# Shaping a minibinder against a DUF4265 domain

How can a small protein cover a surface that mixes exposed strands, greasy side chains and scattered charges? Strand edges offer backbone hydrogen bonds, nonpolar patches need a matching shape, and charges need water or a partner. This is the problem posed by the DUF4265 domain-containing protein from Bacteroidota.

Target: MSESKIMLAYRNDEGSVNIESVWATKEGEFYRINNIPFFTSNIALNDLIKAKENNGALYYDDLVEASGHSTVQIVFLQKDALKGVTEQLEKFGCGWEGSHLKYLISVDIPANVDYAPIKSYLVNAEEQEVLSYKEACLEHKY

Starting 69-residue binder: MIEKLLSEIFSLIGDEIVEPVYRPGGPPGKYHPKEEFYESQEEVDDKQERIIELIALLFKAIKEEERNQ

Structure prediction before any mutation:
Amino acid sequence: MSESKIMLAYRNDEGSVNIESVWATKEGEFYRINNIPFFTSNIALNDLIKAKENNGALYYDDLVEASGHSTVQIVFLQKDALKGVTEQLEKFGCGWEGSHLKYLISVDIPANVDYAPIKSYLVNAEEQEVLSYKEACLEHKY
Amino acid sequence: MIEKLLSEIFSLIGDEIVEPVYRPGGPPGKYHPKEEFYESQEEVDDKQERIIELIALLFKAIKEEERNQ
């Protein structure tokens, strides 16, 4: 059983453009998202999605079932802060992935982890200009 | 403005799309580069500094747009 690459796009009123890819495992006719995007919104780890094939590539089509996880994307403005921040996020119960850019990471917030204290932490860190963050996918109630 | 920021970021990165560092069979949501990747004394060149700056501007623009809805 191998994973498939799913192309992700940025969409606006004028159309869409592919900006990144993620890996997913096929589950029947759908795909389970296995890694956290760095730029794309509205996708969380373990989401079940529909993909459309075009010219041998798979493209994100639609959400089938939300996993309940949330996604936050972070760029570090103070480069020596990455270790401390990621350790704190792990203490909250988050996972994270590094990108090819040293200072850009994506964060998984599992469904059973309280987002409110994480949000407060990130707001405070952003106000101190330690990092900038984006709430790419909020599937949590908070 | 968001489209221009994205276009400039990807132009500087030099790829049409961003590929994951995560590899199939790895731990979903927990792929951490080795500490040596982050502890490198390699200075961030002007290009990387610009990419970081643009990503921070992108995140701010997205949040401002969402707030104005």

Every structure and every effect on binding here is a computer prediction, not a measurement. Each trial modifies the reference, the best design so far. All swaps are in the binder, and target residues are identified as such.

## Helix contacts and the long loop

Trial 1. What follows from Ile9Phe/Phe37Met? Ile9 rests on target Phe39, while Phe37 lies against target Lys102 and hydrogen-bonds to it through the backbone.

Prediction: The variant binds worse. Phe9 adds target Ile19, but its binder neighbor Phe10 loses target Phe39, and Met37 only grazes Lys102. Either swap could be responsible.

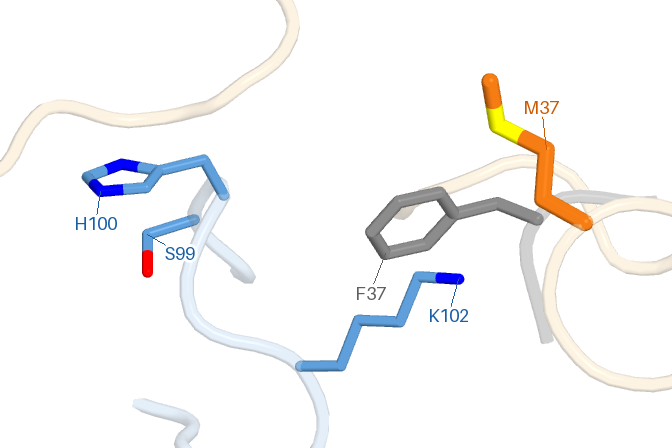
Phe37Met near target Ser99, His100 and Lys102, with the old side chain gray, the new one orange and target residues blue. The close-ups each come from a single predicted structure, whose polar contacts are dashed; the text counts only contacts that most of the models share.

Trial 2. How does Glu19Lys/Glu35Asp/Phe59Tyr fare? Glu19 pairs with target Lys5 and hydrogen-bonds to Ser21, Glu35 pairs with target Lys83, and Phe59 covers target residues 73–75 and 132–134.

Prediction: It comes out far behind, with no reliable placement on the target. Putting lysine opposite Lys5 plausibly turns attraction into repulsion, though that swap is not isolated.

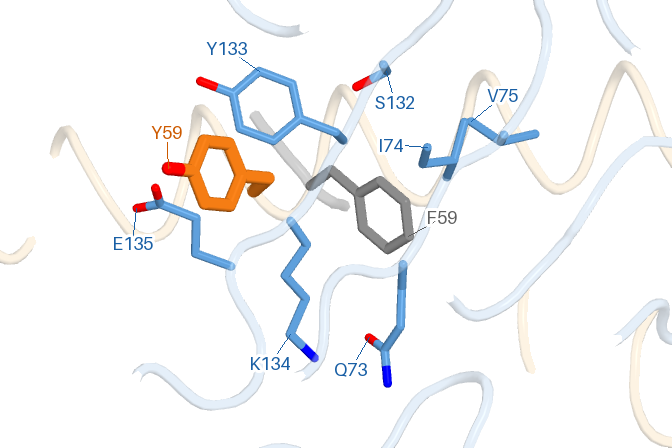
Phe59Tyr, overlaid on the earlier pose, near target Gln73, Val75 and Tyr133.

Trial 3. What about Pro33Thr? This loop proline touches target Gly98.

Prediction: It binds better and becomes the reference. Thr33 has no lasting target contact, but the pose shifts: binder Val18 gains target Glu20 and Phe38, and binder Glu16 hydrogen-bonds to target His100. The benefit seems indirect and may depend on the surrounding loop.

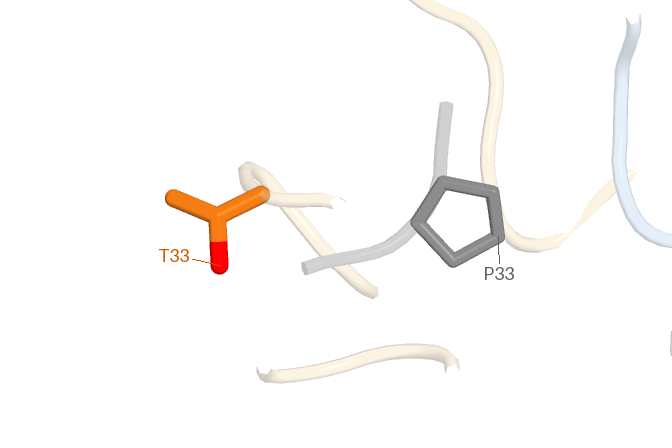
Pro33Thr with the old binder overlaid on the new pose, and no target residue close enough to draw.

Trial 4. What does Val18Ile/Phe59Tyr do? Val18 makes backbone hydrogen bonds with target Ile19 and Ser21 and touches Glu20, Phe38, Phe39 and His100. Phe59 covers its patch, now including target Leu104.

Prediction: The pair comes out ahead, and both swaps carry forward. Ile18 keeps the backbone bonds and adds packing against target Ile19 and Leu101, while Tyr59 loses Leu104. Fuller packing at 18 may help, but this trial cannot separate the swaps.

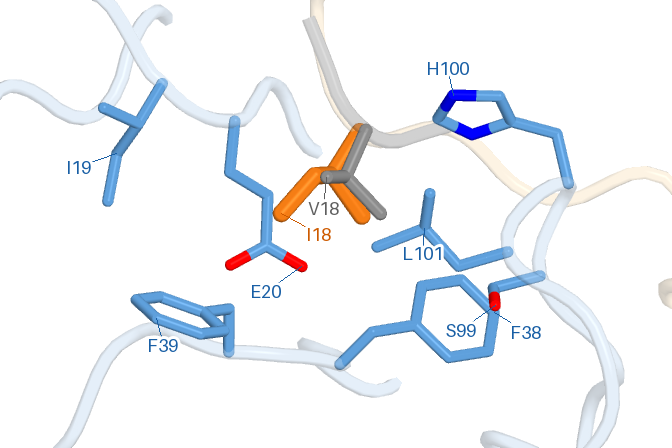
Val18Ile among target Ile19, Phe38, Phe39 and Leu101.

## The third helix and its neighbors

Trial 5. What happens with Tyr59Phe alone? Tyr59 spans target residues 73–75 and 132–134.

Prediction: Binding is about the same, so the reference keeps tyrosine. Phe59 regains target Leu104. The hydroxyl appears dispensable, which points toward Ile18 for the previous gain.

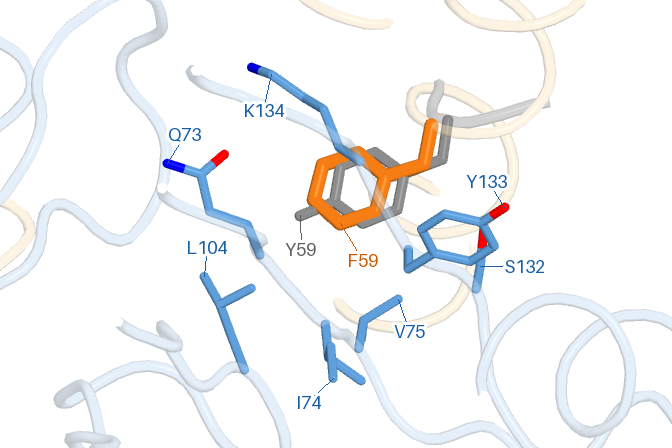
Tyr59Phe beside target Val75, Leu104 and Tyr133.

Trial 6. And Ile52Met? Ile52 sits against target Val75, Lys102 and Tyr103.

Prediction: The two designs are roughly level, and isoleucine stays. Methionine reaches the same residues, probably because its flexible, nonpolar chain adapts to that space.

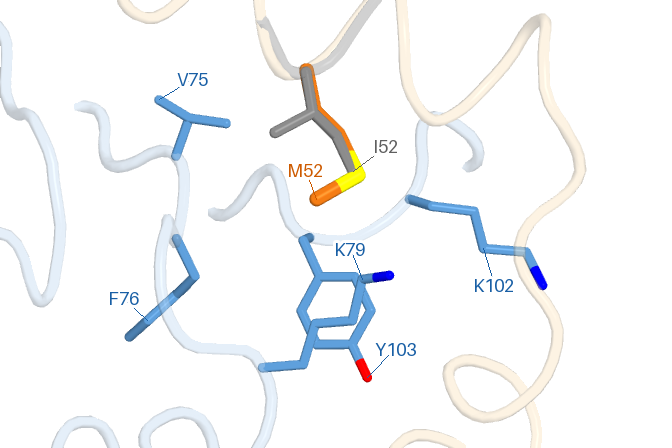
Ile52Met near target Val75, Lys102 and Tyr103.

Trial 7. What comes of Pro20Lys/Val21Lys? Pro20 touches target Phe38. Val21 contacts target Ser99 and His100 and bonds backbone to backbone with Gly98.

Prediction: The variant falls behind. The lysines retain those contacts, and Lys20 adds target Asn35 and a hydrogen bond to the Ser21 backbone. Local contacts therefore do not explain the result; a looser loop or added positive charge might.

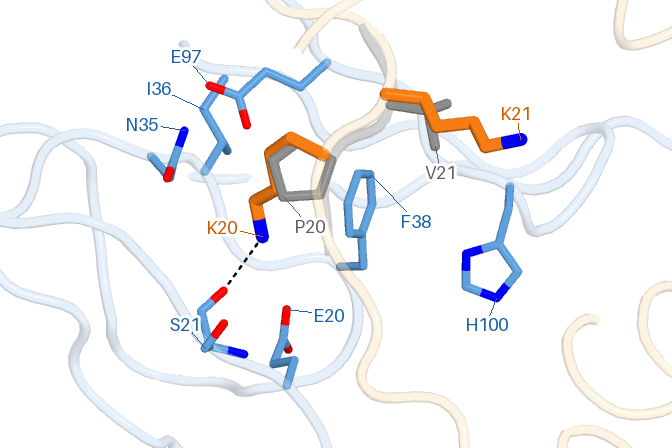
Pro20Lys/Val21Lys near target Ser21, Asn35, Phe38 and His100.

Trial 8. How about Ile18Pro/Lys34Arg/Ile52Tyr? Ile18 bonds to the backbone of target Ile19 and Ser21, Lys34 pairs with target Glu90 and touches Trp96, and Ile52 meets target Val75, Lys102 and Tyr103.

Prediction: It binds far worse. Pro18 loses the backbone bonds, Arg34 keeps Glu90 but loses Trp96, and Tyr52 leaves Val75 for target residues 77–79. Proline is a strong suspect because it lacks the amide hydrogen used in strand pairing.

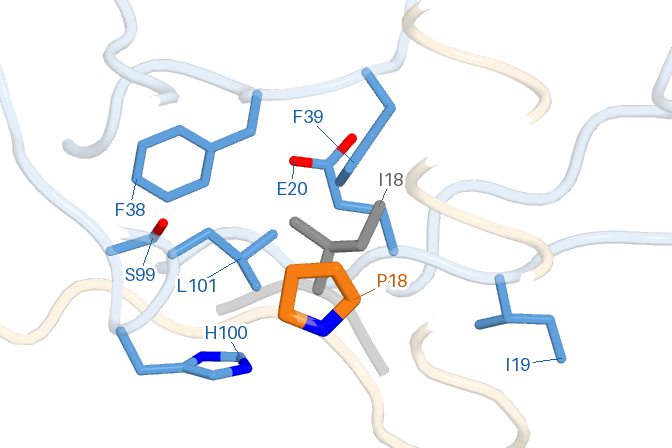
Ile18Pro beside target Ile19, Glu20 and Phe39.

Trial 9. What is the effect of Ile52Phe/Lys63Leu? Ile52 contacts target Val75, Lys102 and Tyr103. Lys63 forms a salt bridge with target Glu126 and a hydrogen bond to the Tyr133 backbone.

Prediction: This pair ends up far behind. Phe52, like tyrosine, abandons Val75 for target residues 77–79, and Leu63 can make neither polar bond. A ring may fit poorly at 52, but the lost charge could matter as much.

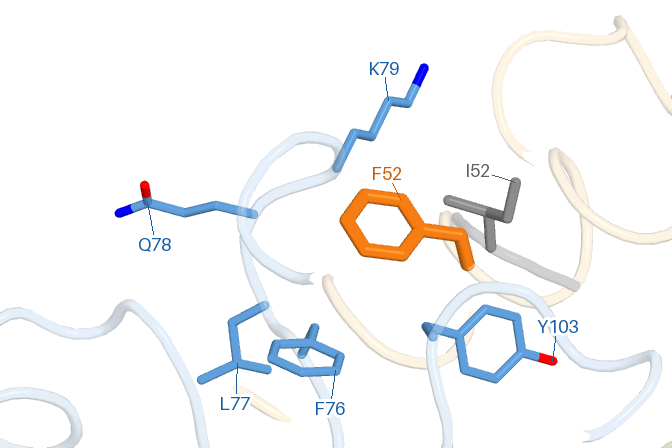
Ile52Phe near target Leu77, Lys79 and Tyr103, with the old binder overlaid on the new pose.

## The second helix and flanking loops

Trial 10. What does Phe37Gly change? In the reference, Phe37 lies on target Trp96, Gly98 and Ile105.

Prediction: Binding is far worse, and no dependable pose emerges. Glycine removes the ring and favors helices poorly, so it probably both empties a nonpolar contact and loosens the second helix.

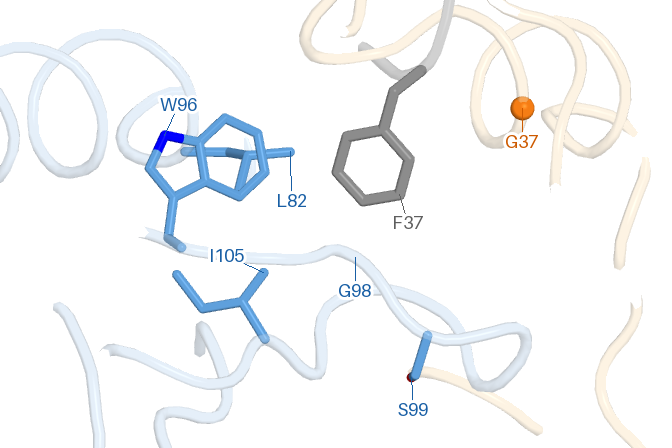
Phe37Gly, overlaid on the earlier pose, near target Leu82, Trp96 and Ile105.

Trial 11. Where does Pro28Ser/Thr33Pro/Tyr59Phe land? Neither Pro28 nor Thr33 holds a steady target contact, and Tyr59 covers target residues 73–75 and 132–134.

Prediction: It comes out ahead and is the new reference. Positions 28 and 33 still lack steady contacts, Phe59 adds target Leu104, and binder Tyr22 gains packing on target Gly98 and Ser99. Since Tyr59Phe alone was neutral, loop shape may be responsible. Threonine at 33 is evidently not required.

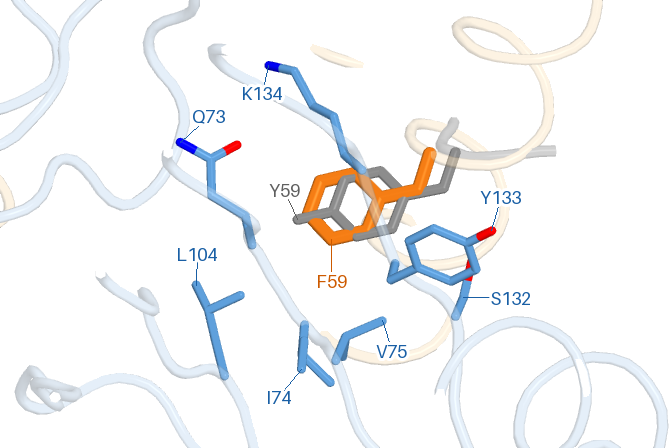
Tyr59Phe near target Gln73, Val75, Leu104 and Lys134.

Trial 12. What about Glu43Thr? The Glu43 backbone hydrogen-bonds to target Lys102.

Prediction: Little changes, and glutamate stays. Threonine makes the same bond, as expected of a contact that does not use the side chain.

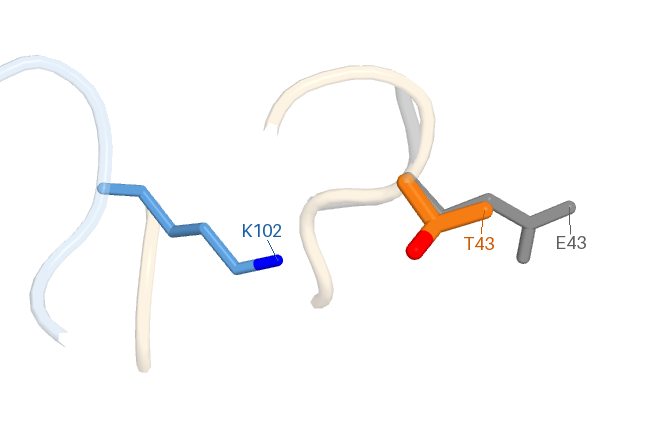
Glu43Thr beside target Lys102.

## Across the helices and loop

Trial 13. How does Lys63Pro fare? Lys63 bonds to target Glu126 and the Tyr133 backbone.

Prediction: It binds worse. Pro63 makes no lasting contact, and binder Ile62 loses target Lys134. As with leucine, the polar bonds disappear, and proline may also distort the helix.

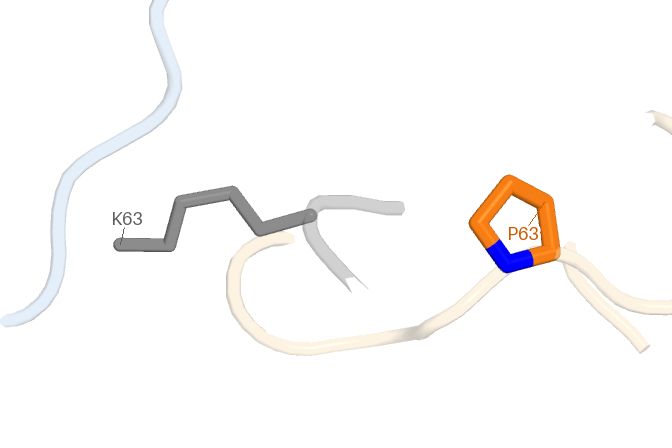
Lys63Pro with the old binder overlaid on the new pose, and no target residue near enough to draw.

Trial 14. What follows from Glu16Lys/Tyr31Gln/Phe59Leu? Glu16 brushes target Ile19 and His100, Tyr31 hydrogen-bonds to target Asn35, and Phe59 covers its broad patch.

Prediction: The variant trails far behind and finds no convincing pose. Leucine may be too small for a patch that accepts either aromatic ring, but the other swaps could contribute.

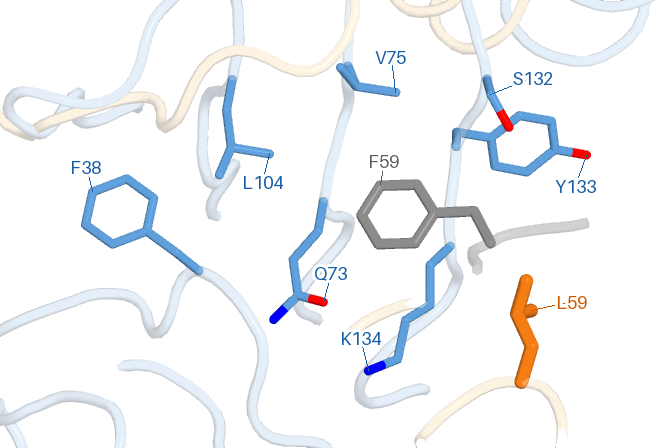
Phe59Leu, overlaid on the earlier pose, near target Val75, Leu104 and Tyr133.

Trial 15. What does Ile17Ala/Tyr22Trp do? Ile17 touches target Met7, Asn18, Ile19 and Glu20. Tyr22 lies on target Gly98 and Ser99, with a backbone bond to Gly98.

Prediction: It binds far worse. Ala17 retains only Glu20, while Trp22 keeps the backbone bond but packs against target Trp96 instead. Lost coverage at 17 is a likely cause, though not an isolated one.

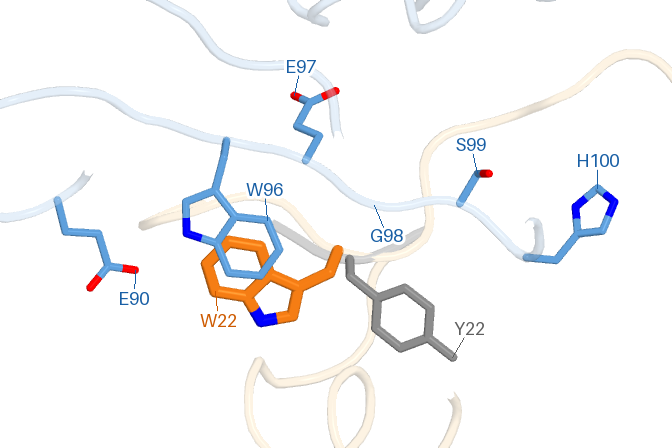
Tyr22Trp near target Trp96, Gly98 and Ser99.

Trial 16. And Glu3Pro/Phe10Tyr/Ile52Leu? Glu3 contacts target Asn12 and the Asp13 backbone, Phe10 rests on target Ile19 and Phe39, and Ile52 meets target Val75, Lys102 and Tyr103.

Prediction: It comes out behind. Pro3 merely skims target Tyr10, binder Tyr10 loses target Phe39, and Leu52 loses Lys102. Several small losses may be adding up.

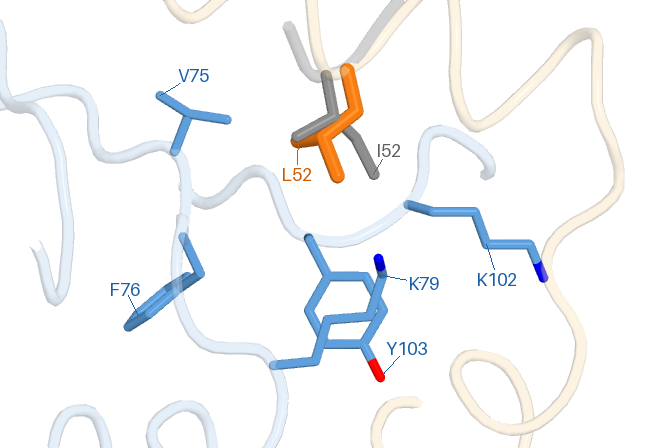
Ile52Leu near target Val75, Lys102 and Tyr103.

Trial 17. What comes of Ile18Val/Lys60Arg? Ile18 bonds to the backbone of target Ile19 and Ser21 and touches Glu20, Phe38 and Leu101. Lys60 grazes target Ser132.

Prediction: Binding is essentially unchanged, and the reference stands. Val18 keeps those contacts and adds target Phe39, while Arg60 stays peripheral. Any advantage of isoleucine thus seems to depend on context.

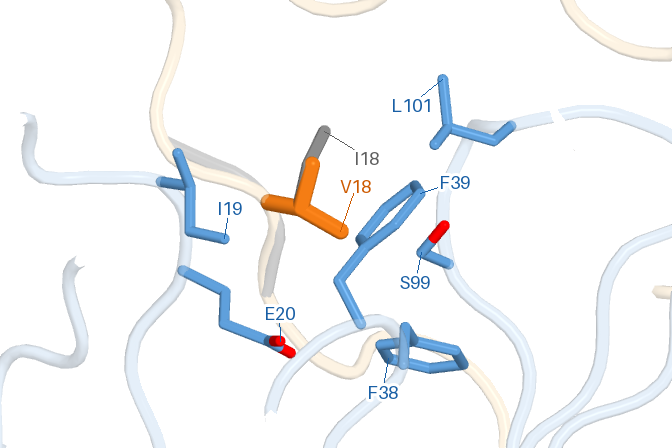
Ile18Val among target Ile19, Phe38, Phe39 and Leu101.

Trial 18. What happens with Ala56Ile? Ala56 lies just within reach of target Val75, Leu77 and Ser132.

Prediction: The result is about even, so alanine stays. Ile56 packs against Val75 and Leu77, but binder Ile52 loses Val75, suggesting that one contact replaces another.

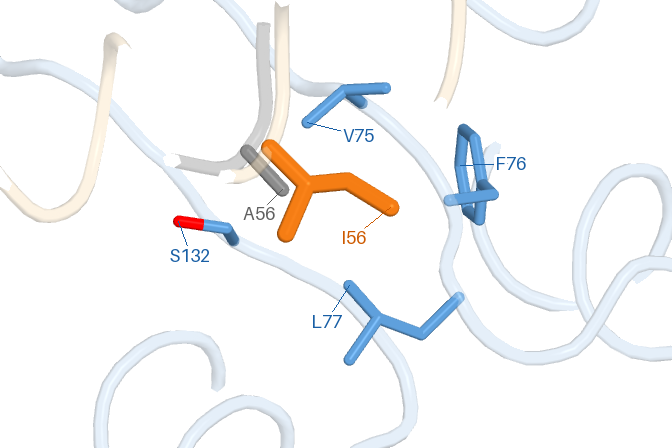
Ala56Ile near target Val75, Leu77 and Ser132.

## What the target asks of a binder

The best design comes from trial 11. It has a confidently modelled interface and is predicted to bind far better than the start, although only Val18Ile and Pro28Ser remain as differences.

Final binder: MIEKLLSEIFSLIGDEIIEPVYRPGGPSGKYHPKEEFYESQEEVDDKQERIIELIALLFKAIKEEERNQ

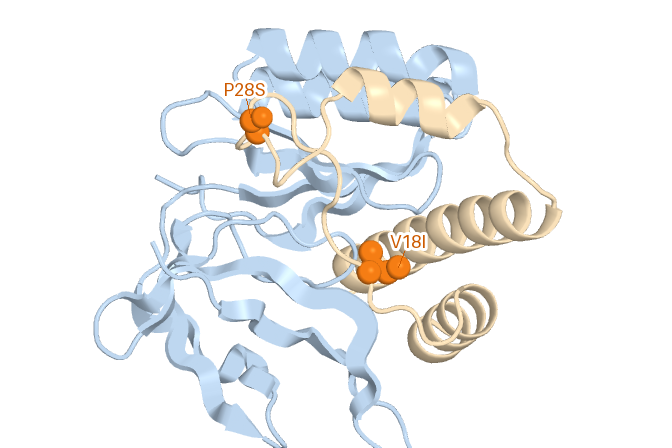
The final complex, with the target pale blue, the binder pale orange and side chains that differ from the start as orange spheres.

The predictions favor a binder loop that pairs through its backbone with the target: isoleucine or valine at 18 against target Ile19 and Ser21, and positions 21 and 22 against target Gly98. They also favor Phe37 on the target's Trp96 patch, phenylalanine or tyrosine at 59 across target Val75 and Tyr133, and isoleucine or methionine at 52.

With less certainty, since these were changed only alongside other positions, they favor nonpolar bulk at 17 and Glu19 opposite target Lys5. Lys63 is preferred opposite target Glu126. Positions 43, 56 and 60 tolerate the swaps tried, while 28 and 33 seem to act through loop shape.

The clearest things to avoid are glycine at 37 and proline at 63. Proline at 18, rings at 52, leucine at 59 and lysines at 19–21 appear only in combinations predicted to bind worse, so they warrant caution without individual blame.